The target was the HTH-type transcriptional repressor CzrA from Alphaproteobacteria: MATEHQLELAAAMFKALADPLRLRTLVLLAEKERGVSELAEIEAEKIGTVSARLKVLLTARLVKRRREGQNAIYSIADHHVLALVENAIDHACHH

The starting binder was a nanobody of 124 residues: QVQLQESGGGLVQAGGSLRLSCAASGRTSSSFIMGWFRQAPGKEREFVAAISLLTGSTYDADSVKGRFAISRDNAKNTVYLQMNSLKPEDTAVYYCAALKTLNIDRFIEDADYWGQGTQVTVSS

Predicted structure:
């Protein structure tokens, strides 16, 4: 039924979020759009590591990508993903 | 429901330094961005600096870049604005502000909570 498929899609999204480093990258993109080089600098990681993380987030539809010249610019996918991240962190911190 | 209290304002000579503090109380667990705005007499309030309480990322207005530094003390729910190389143009009431969302562009436009302000006066 449609409900079972919807639960599978939602579970896949939560699975993509179940990694602190992916969650941190997503939070940085929720703050403002950023390119891979900027993210790698902020997170003190190699560009390849950040690119692989972004691919997971993009496949899970948690972020979106646009071209700006030769650079890919990433942002949080939409306001629903933003709310999900904000609520999850707020709940987990219990304040 | 979040209360913000600024301190550290005062009179200082041009070229001097001040450190502003903003202590947050109440339901602070839902505030994700804190920062500072300022308003000079006869002018509109303008963004100065912000920090994400979650990531520690900082954001500065061009007019203060390189001179002001925002920081946080997570244990005290307090943010600081270190103001160096002060100019008479920096004279204003400085307001602490907080936003419950992660989006910095929303903070630059407006915030959810505001302090009452602290006066900074820079004399030549």
């Amino acid at each position: 039924m449609a409900t079972e498929h919807q639960l599978e899609l939602a579970a896949a999204m939560f699975k993509a979020l179940a990694d602190p480093l992916r969650l941190r990258t997503l939070v940085l993109l929720a703050e403002k759009e950023r390119g891979v080089s900027e993210l790698a600098e902020i997170e003190a990681e190699k560009i390849g590591t950040v690119s692989a993380r972004l691919k997971v987030l993009l496949t899970a539809r948690l972020v979106k990508r646009r071209r700006e010249g030769q650079n890919a610019i990433y942002s949080i996918a939409d306001h629903h993903v933003l709310a999900l991240v904000e609520n999850a962190i707020d709940h987990a911190c219990h304040h | 429901q979040v209360q913000l209290q600024e301190s550290g304002g005062g009179l200082v000579q041009a070229g001097g330094s001040l450190r502003l503090s903003c202590a947050a109380s109440g339901r602070t667990s839902s505030s994700f961005i804190m920062g500072w705005f300022r308003q000079a007499p006869g002018k509109e309030r303008e963004f100065v600096a912000a920090i994400s309480l979650l990531t520690g990322s900082t954001y500065d207005a061009d007019s203060v870049k390189g001179r002001f530094a925002i920081s946080r003390d997570n244990a005290k729910n307090t943010v600081y604005l270190q103001m160096n190389s002060l100019k008479p143009e920096d004279t204003a009431v400085y307001y602490c502000a907080a936003l419950k969302t992660l989006n910095i562009d929303r903070f630059i436009e407006d915030a959810d909570y505001w302090g009452q302000g602290t006066q900074v006066t820079v004399s030549s």

The site comprised helical target residues, including Val27, Leu28, Ala30, Glu31, Leu82, Glu86 and Ile89, and the loop residues Lys32 and Arg34. The nanobody, numbered sequentially along its chain, met it chiefly through CDR2 and CDR3. All structures and binding outcomes here were computed, and none was measured. The starting sequence served as the first working design.

The first swap, p.Asn103Tyr, replaced a CDR3 residue that grazed the target's Ala30 and Glu31. With it, the predicted association seemed to hold. Tyrosine also reached the target's Leu82 and Glu86, but so lightly that its ring apparently added little. Asn103 stayed.

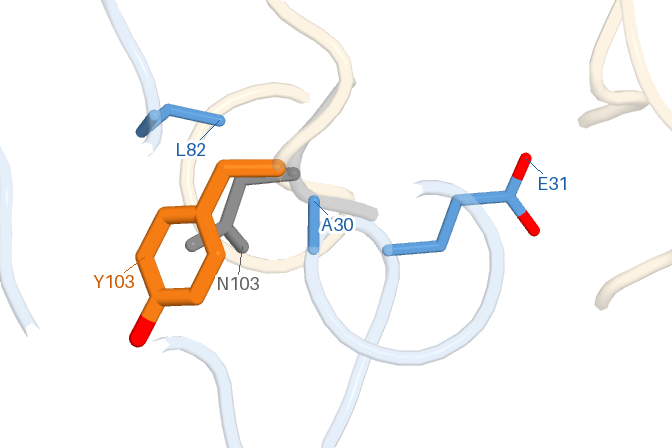
The p.Asn103Tyr swap beside target Ala30, Glu31 and Leu82, with the old side chain gray, the new one orange and target residues blue. Here and below, any dashes link polar atoms that lie close in one sampled model; the text counts only contacts that most of the models share.

In CDR2, p.Thr55Ala removed a threonine that lay against the target's Leu28 and Glu31 and hydrogen-bonded to the latter. This was expected to leave binding as it was. Alanine kept the Leu28 contact and made a backbone hydrogen bond to target Arg24, while the binder's Ser57 bonded to Glu31, perhaps in compensation. Thr55 was retained.

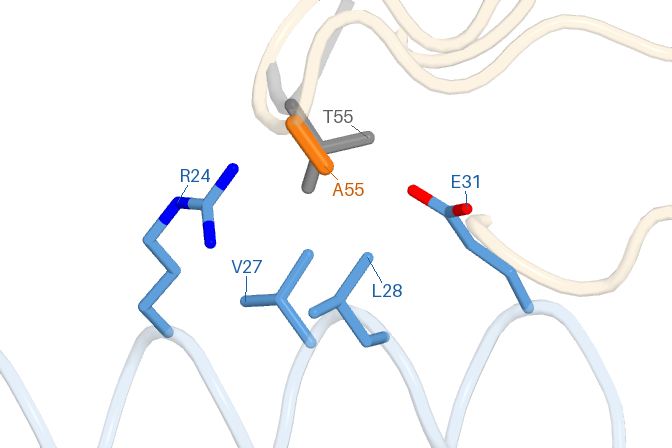
The p.Thr55Ala swap with target Arg24, Val27, Leu28 and Glu31.

The swap p.Leu102Lys altered a CDR3 leucine nestled among the target's Val27, Ala30, Leu82 and Glu86, its backbone hydrogen-bonded to Glu86. The computed outcome was strongly negative for binding. No reliable pose emerged, and the swap was dropped. A charged amine probably suited this largely nonpolar patch poorly, despite the nearby glutamates.

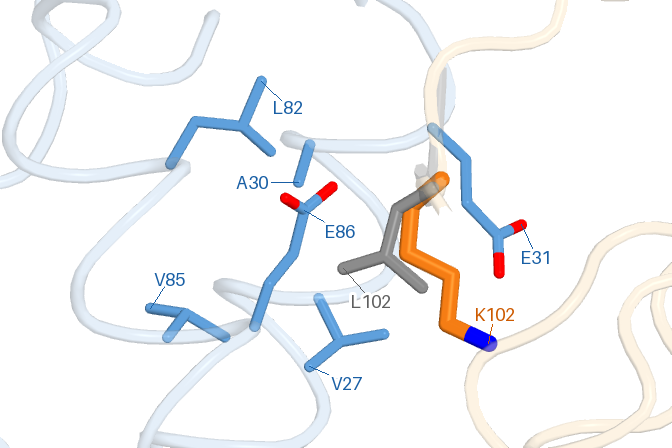
The p.Leu102Lys variant overlaid on the earlier pose, with target Val27, Ala30, Glu31, Leu82, Val85 and Glu86.

The same leucine, with the same contacts, was changed in p.Leu102Asn. This design was predicted to bind far more weakly than the working design. It too lacked a dependable pose. Asparagine is uncharged and near leucine in size, so the two results together suggested a need for hydrophobicity. Leu102 remained.

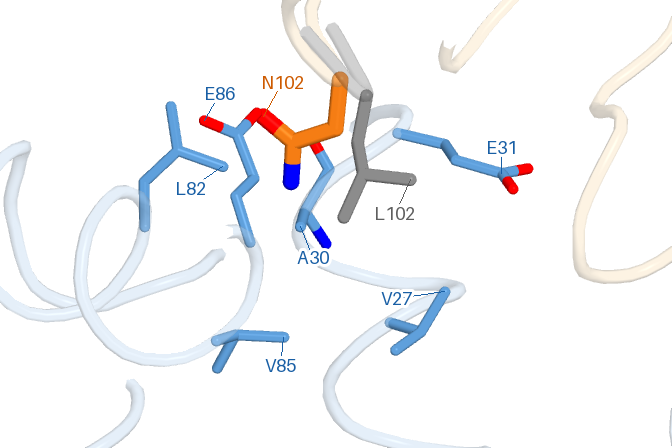
The p.Leu102Asn variant overlaid on the earlier pose, with target Val27, Ala30, Glu31, Leu82, Val85 and Glu86.

Next, p.Ser57Thr changed a CDR2 serine that only brushed the target's Leu28, Glu31 and Arg34. The modelled association seemed to improve. Threonine hydrogen-bonded to Glu31 and rested against target Ile42; its branched side chain may have held the hydroxyl in a better position. This became the working design.

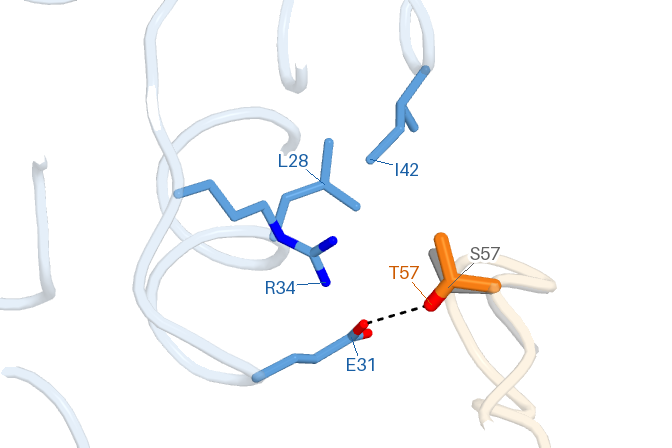
The p.Ser57Thr swap with target Leu28, Glu31, Arg34 and Ile42.

The swap p.Tyr59Trp replaced a CDR2 tyrosine that hydrogen-bonded to the target's Glu31 and Arg34 and leaned on Lys32. It was expected to leave binding much the same. Tryptophan lost those contacts and lay against Glu31 instead, its broader ring possibly making up the difference. Tyr59 stayed.

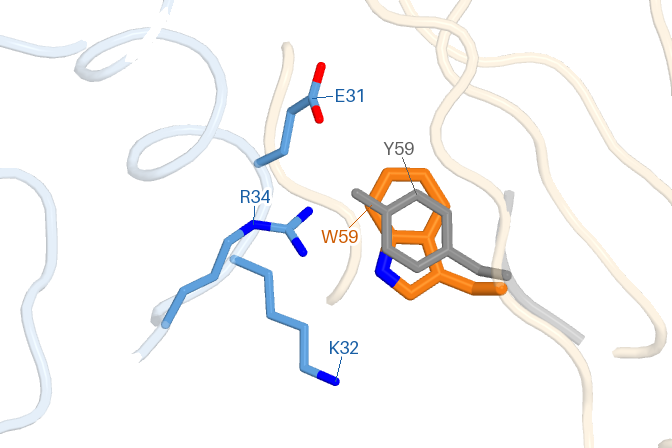
The p.Tyr59Trp swap with target Glu31, Lys32 and Arg34.

In p.Ser52Asn, the outgoing CDR2 serine had been hydrogen-bonded to the target's Glu31. Against the working design, the computed effect on binding was sharply negative. The binder could not be placed with confidence, and the swap was discarded. Asparagine can also donate hydrogen bonds, so its greater bulk was the likelier problem.

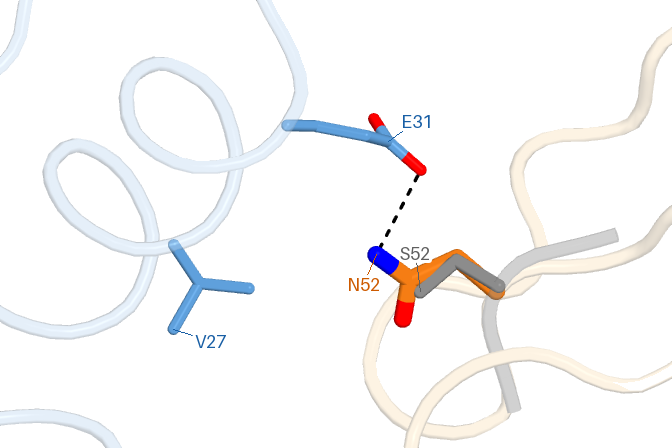
The p.Ser52Asn swap with target Val27 and Glu31.

The swap p.Thr57Asn revisited the threonine touching the target's Glu31 and Ile42. Predicted binding was on par with the working design. Asparagine kept the Glu31 hydrogen bond without touching Ile42, suggesting that the bond mattered more. Elsewhere, the binder's Ser30 and Ser31 bonded to target Asp90, while its Phe32 left Glu86 and its Leu102 left Val27, which complicated that inference. Thr57 was retained.

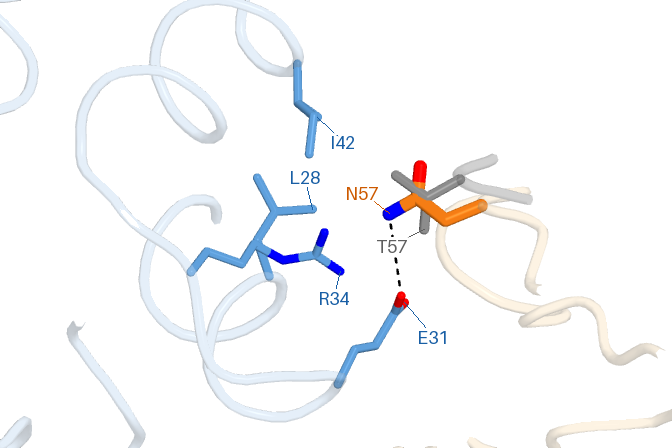
The p.Thr57Asn swap with target Leu28, Glu31, Arg34 and Ile42.

In CDR3, p.Ile104His replaced an isoleucine that lay against the target's Glu31 and shared a backbone-to-backbone hydrogen bond with it. The modelled association seemed to deteriorate greatly. No trustworthy pose was found. Histidine could in principle make the same backbone bond, so its flat, polar ring probably fitted worse than the branched hydrocarbon. Ile104 remained.

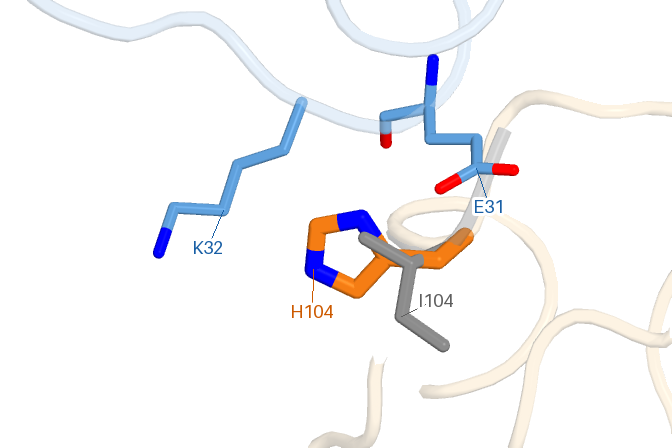
The p.Ile104His swap with target Glu31 and Lys32.

In CDR1, p.Arg27Ile removed an arginine that touched and hydrogen-bonded to the target's His94. This was expected to leave binding about level. Isoleucine made no lasting contact. The binder gained a Ser29 hydrogen bond and a Lys100 salt bridge to target Asp90, plus an Asn103 bond to the target's Ala30 backbone, while its Phe32 and Leu102 lost their contacts with Glu86 and Val27, respectively. These shifts may have cancelled, and the swap was not kept.

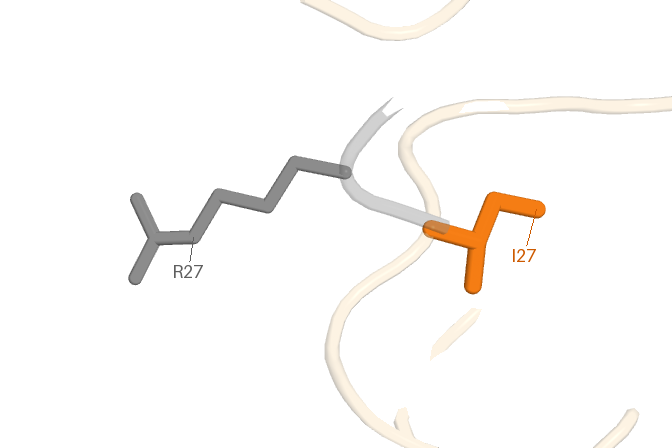
The p.Arg27Ile swap, with the old binder overlaid on the new pose and no target residue near enough to draw.

The swap p.Arg27Pro removed the same arginine and its link to target His94. The computed outcome was flat for binding. Proline did not engage the target, and no compensating contacts appeared, suggesting that the His94 link contributed little. The working design was unchanged.

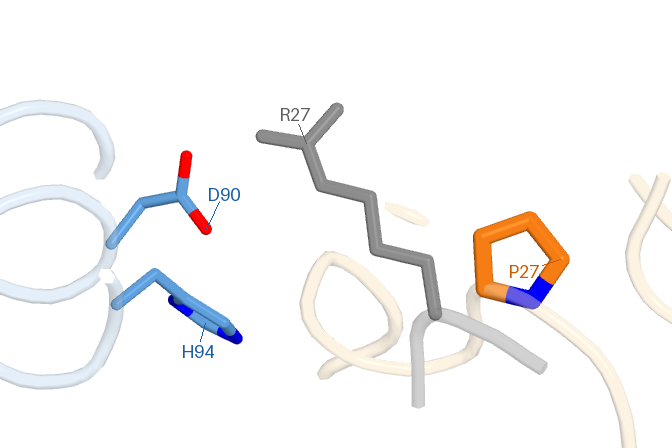
The p.Arg27Pro swap with target Asp90 and His94.

With p.Ser52Ala, the binder gave up the hydroxyl that bonded to the target's Glu31. This design was predicted to bind more strongly than the working design. Alanine's methyl group sat against Glu31, which still had other hydrogen-bond partners in CDR2. A compact fit apparently mattered more here than another bond, and the swap was carried forward.

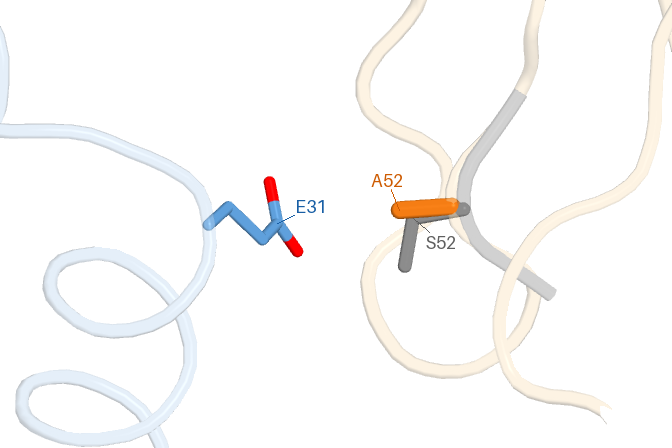
The p.Ser52Ala swap with target Glu31.

The pair p.Phe32Asn/p.Thr55Met changed the CDR1 phenylalanine lying on the target's Glu86 and Ile89, and the threonine that touched target Val27 and Leu28 and bonded to Glu31. The predicted association seemed to hold. Asn32 made no stable contact, while Met55 spread across target Arg24, Val27 and Leu28. The binder's Asn103 bonded to the target's Ala30 backbone, and its Leu102 lost touch with Leu82. Methionine's reach may have offset the missing ring, but the effects could not be separated. Neither swap was kept.

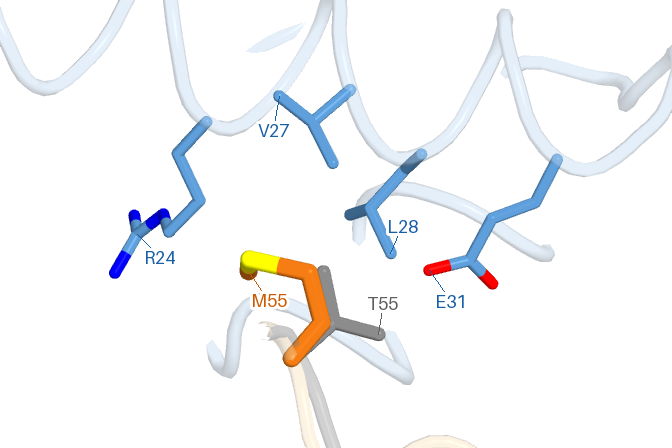
The p.Thr55Met swap with target Arg24, Val27, Leu28 and Glu31.

The swap p.Arg27Tyr replaced the CDR1 arginine, which by now merely skimmed target His94. It was expected to leave binding essentially as it was. Tyrosine, like isoleucine and proline, found no regular partner, as would suit a position at the fringe of the interface. Arg27 stayed.

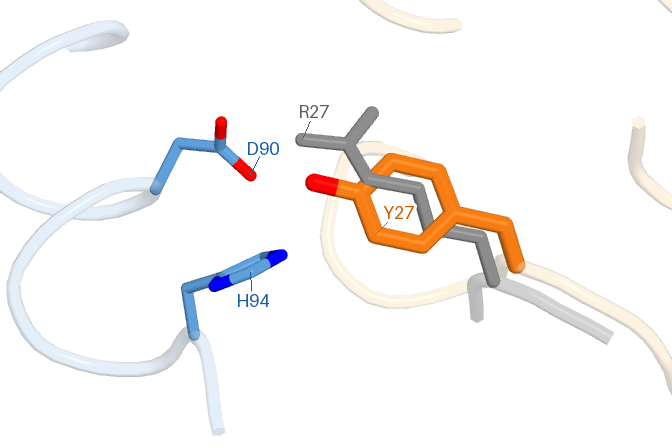
The p.Arg27Tyr swap with target Asp90 and His94.

Next, p.Ala52His replaced the alanine set against the target's Glu31. The computed outcome was heavily negative for binding. As with asparagine, no credible pose was obtained, consistent with a space that admitted only the smallest side chains. Ala52 remained.

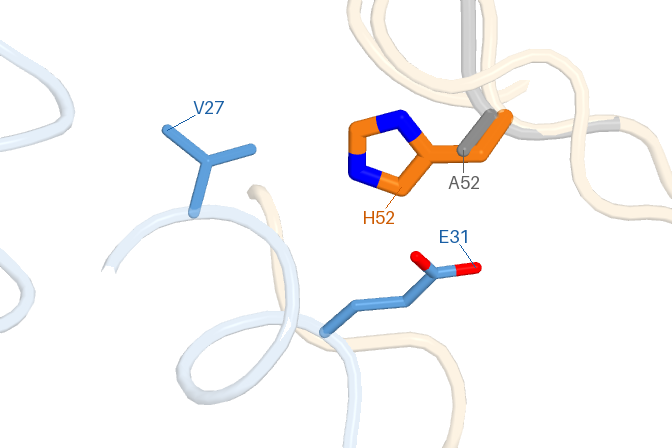
The p.Ala52His swap with target Val27 and Glu31.

In CDR3, p.Thr101Ser trimmed a methyl group from a threonine hydrogen-bonded to the target's Glu86. Stronger binding than in the working design was predicted. Serine preserved the bond, and the binder's Asn103 gained one to the target's Ala30 backbone. The loop may have settled more comfortably, although that extra bond had also appeared in designs that did not improve. The swap was adopted.

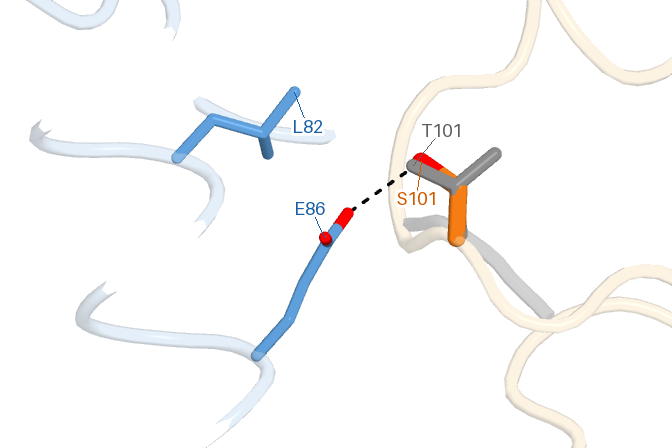
The p.Thr101Ser swap with target Leu82 and Glu86.

The pair p.Ile33Thr/p.Leu99Gly changed residues in CDR1 and CDR3, neither in steady contact with the target. The modelled association seemed to improve. The new residues also stayed clear of it, but the binder's Ile104 gained contact with target Glu31, and its Arg106 replaced Leu102 against target Leu82. Smaller side chains may have let CDR3 reseat, though the contacts did not establish this and neither swap could be credited alone. Both were kept.

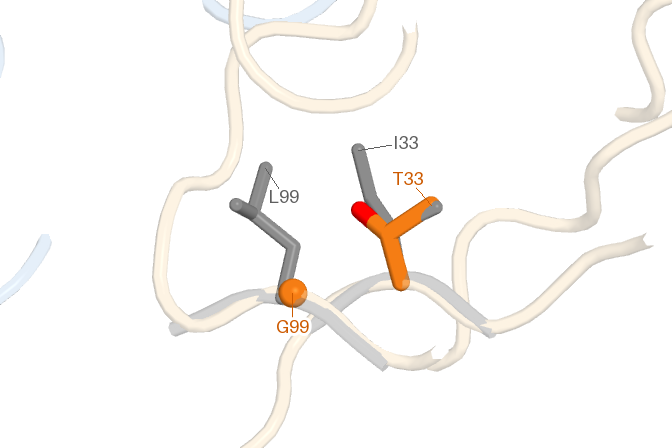
The p.Ile33Thr/p.Leu99Gly swaps, with no target residue near enough to draw.

The best design overall was therefore p.Ile33Thr/p.Ser52Ala/p.Ser57Thr/p.Leu99Gly/p.Thr101Ser, which had a confidently modelled interface and was predicted to bind far better than the starting nanobody: QVQLQESGGGLVQAGGSLRLSCAASGRTSSSFTMGWFRQAPGKEREFVAAIALLTGTTYDADSVKGRFAISRDNAKNTVYLQMNSLKPEDTAVYYCAAGKSLNIDRFIEDADYWGQGTQVTVSS

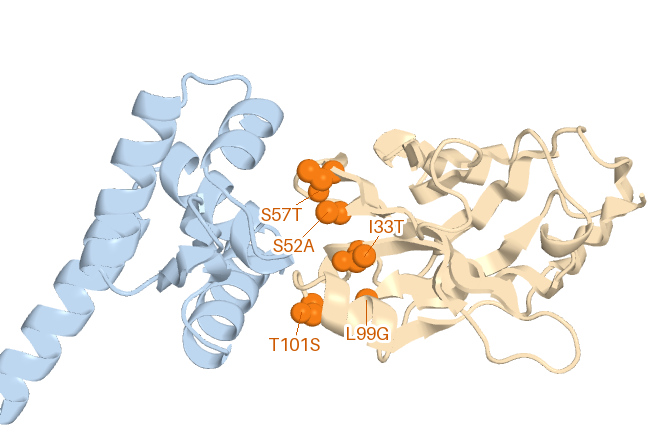
The whole final complex, with the target pale blue, the binder pale orange and side chains differing from the start as orange spheres.

The predictions favored a binder built around the target's Glu31 and the neighboring nonpolar patch. Glu31 took hydrogen bonds from the binder's Thr55, Thr57 and Tyr59 and from the backbone of Ile104. Binder position 52 called for a very small side chain, preferably alanine, and position 57 for a well-placed hydrogen-bond donor such as threonine or asparagine. In CDR3, the predictions favored leucine at 102 against target Val27 and Ala30, isoleucine at 104, and a small hydroxyl side chain at 101 facing target Glu86. Smaller residues at binder positions 33 and 99 helped as a pair, while 27, 55, 59 and 103 tolerated the replacements tried. The changes to avoid were added bulk at 52, polar or charged side chains at 102, and histidine at 104.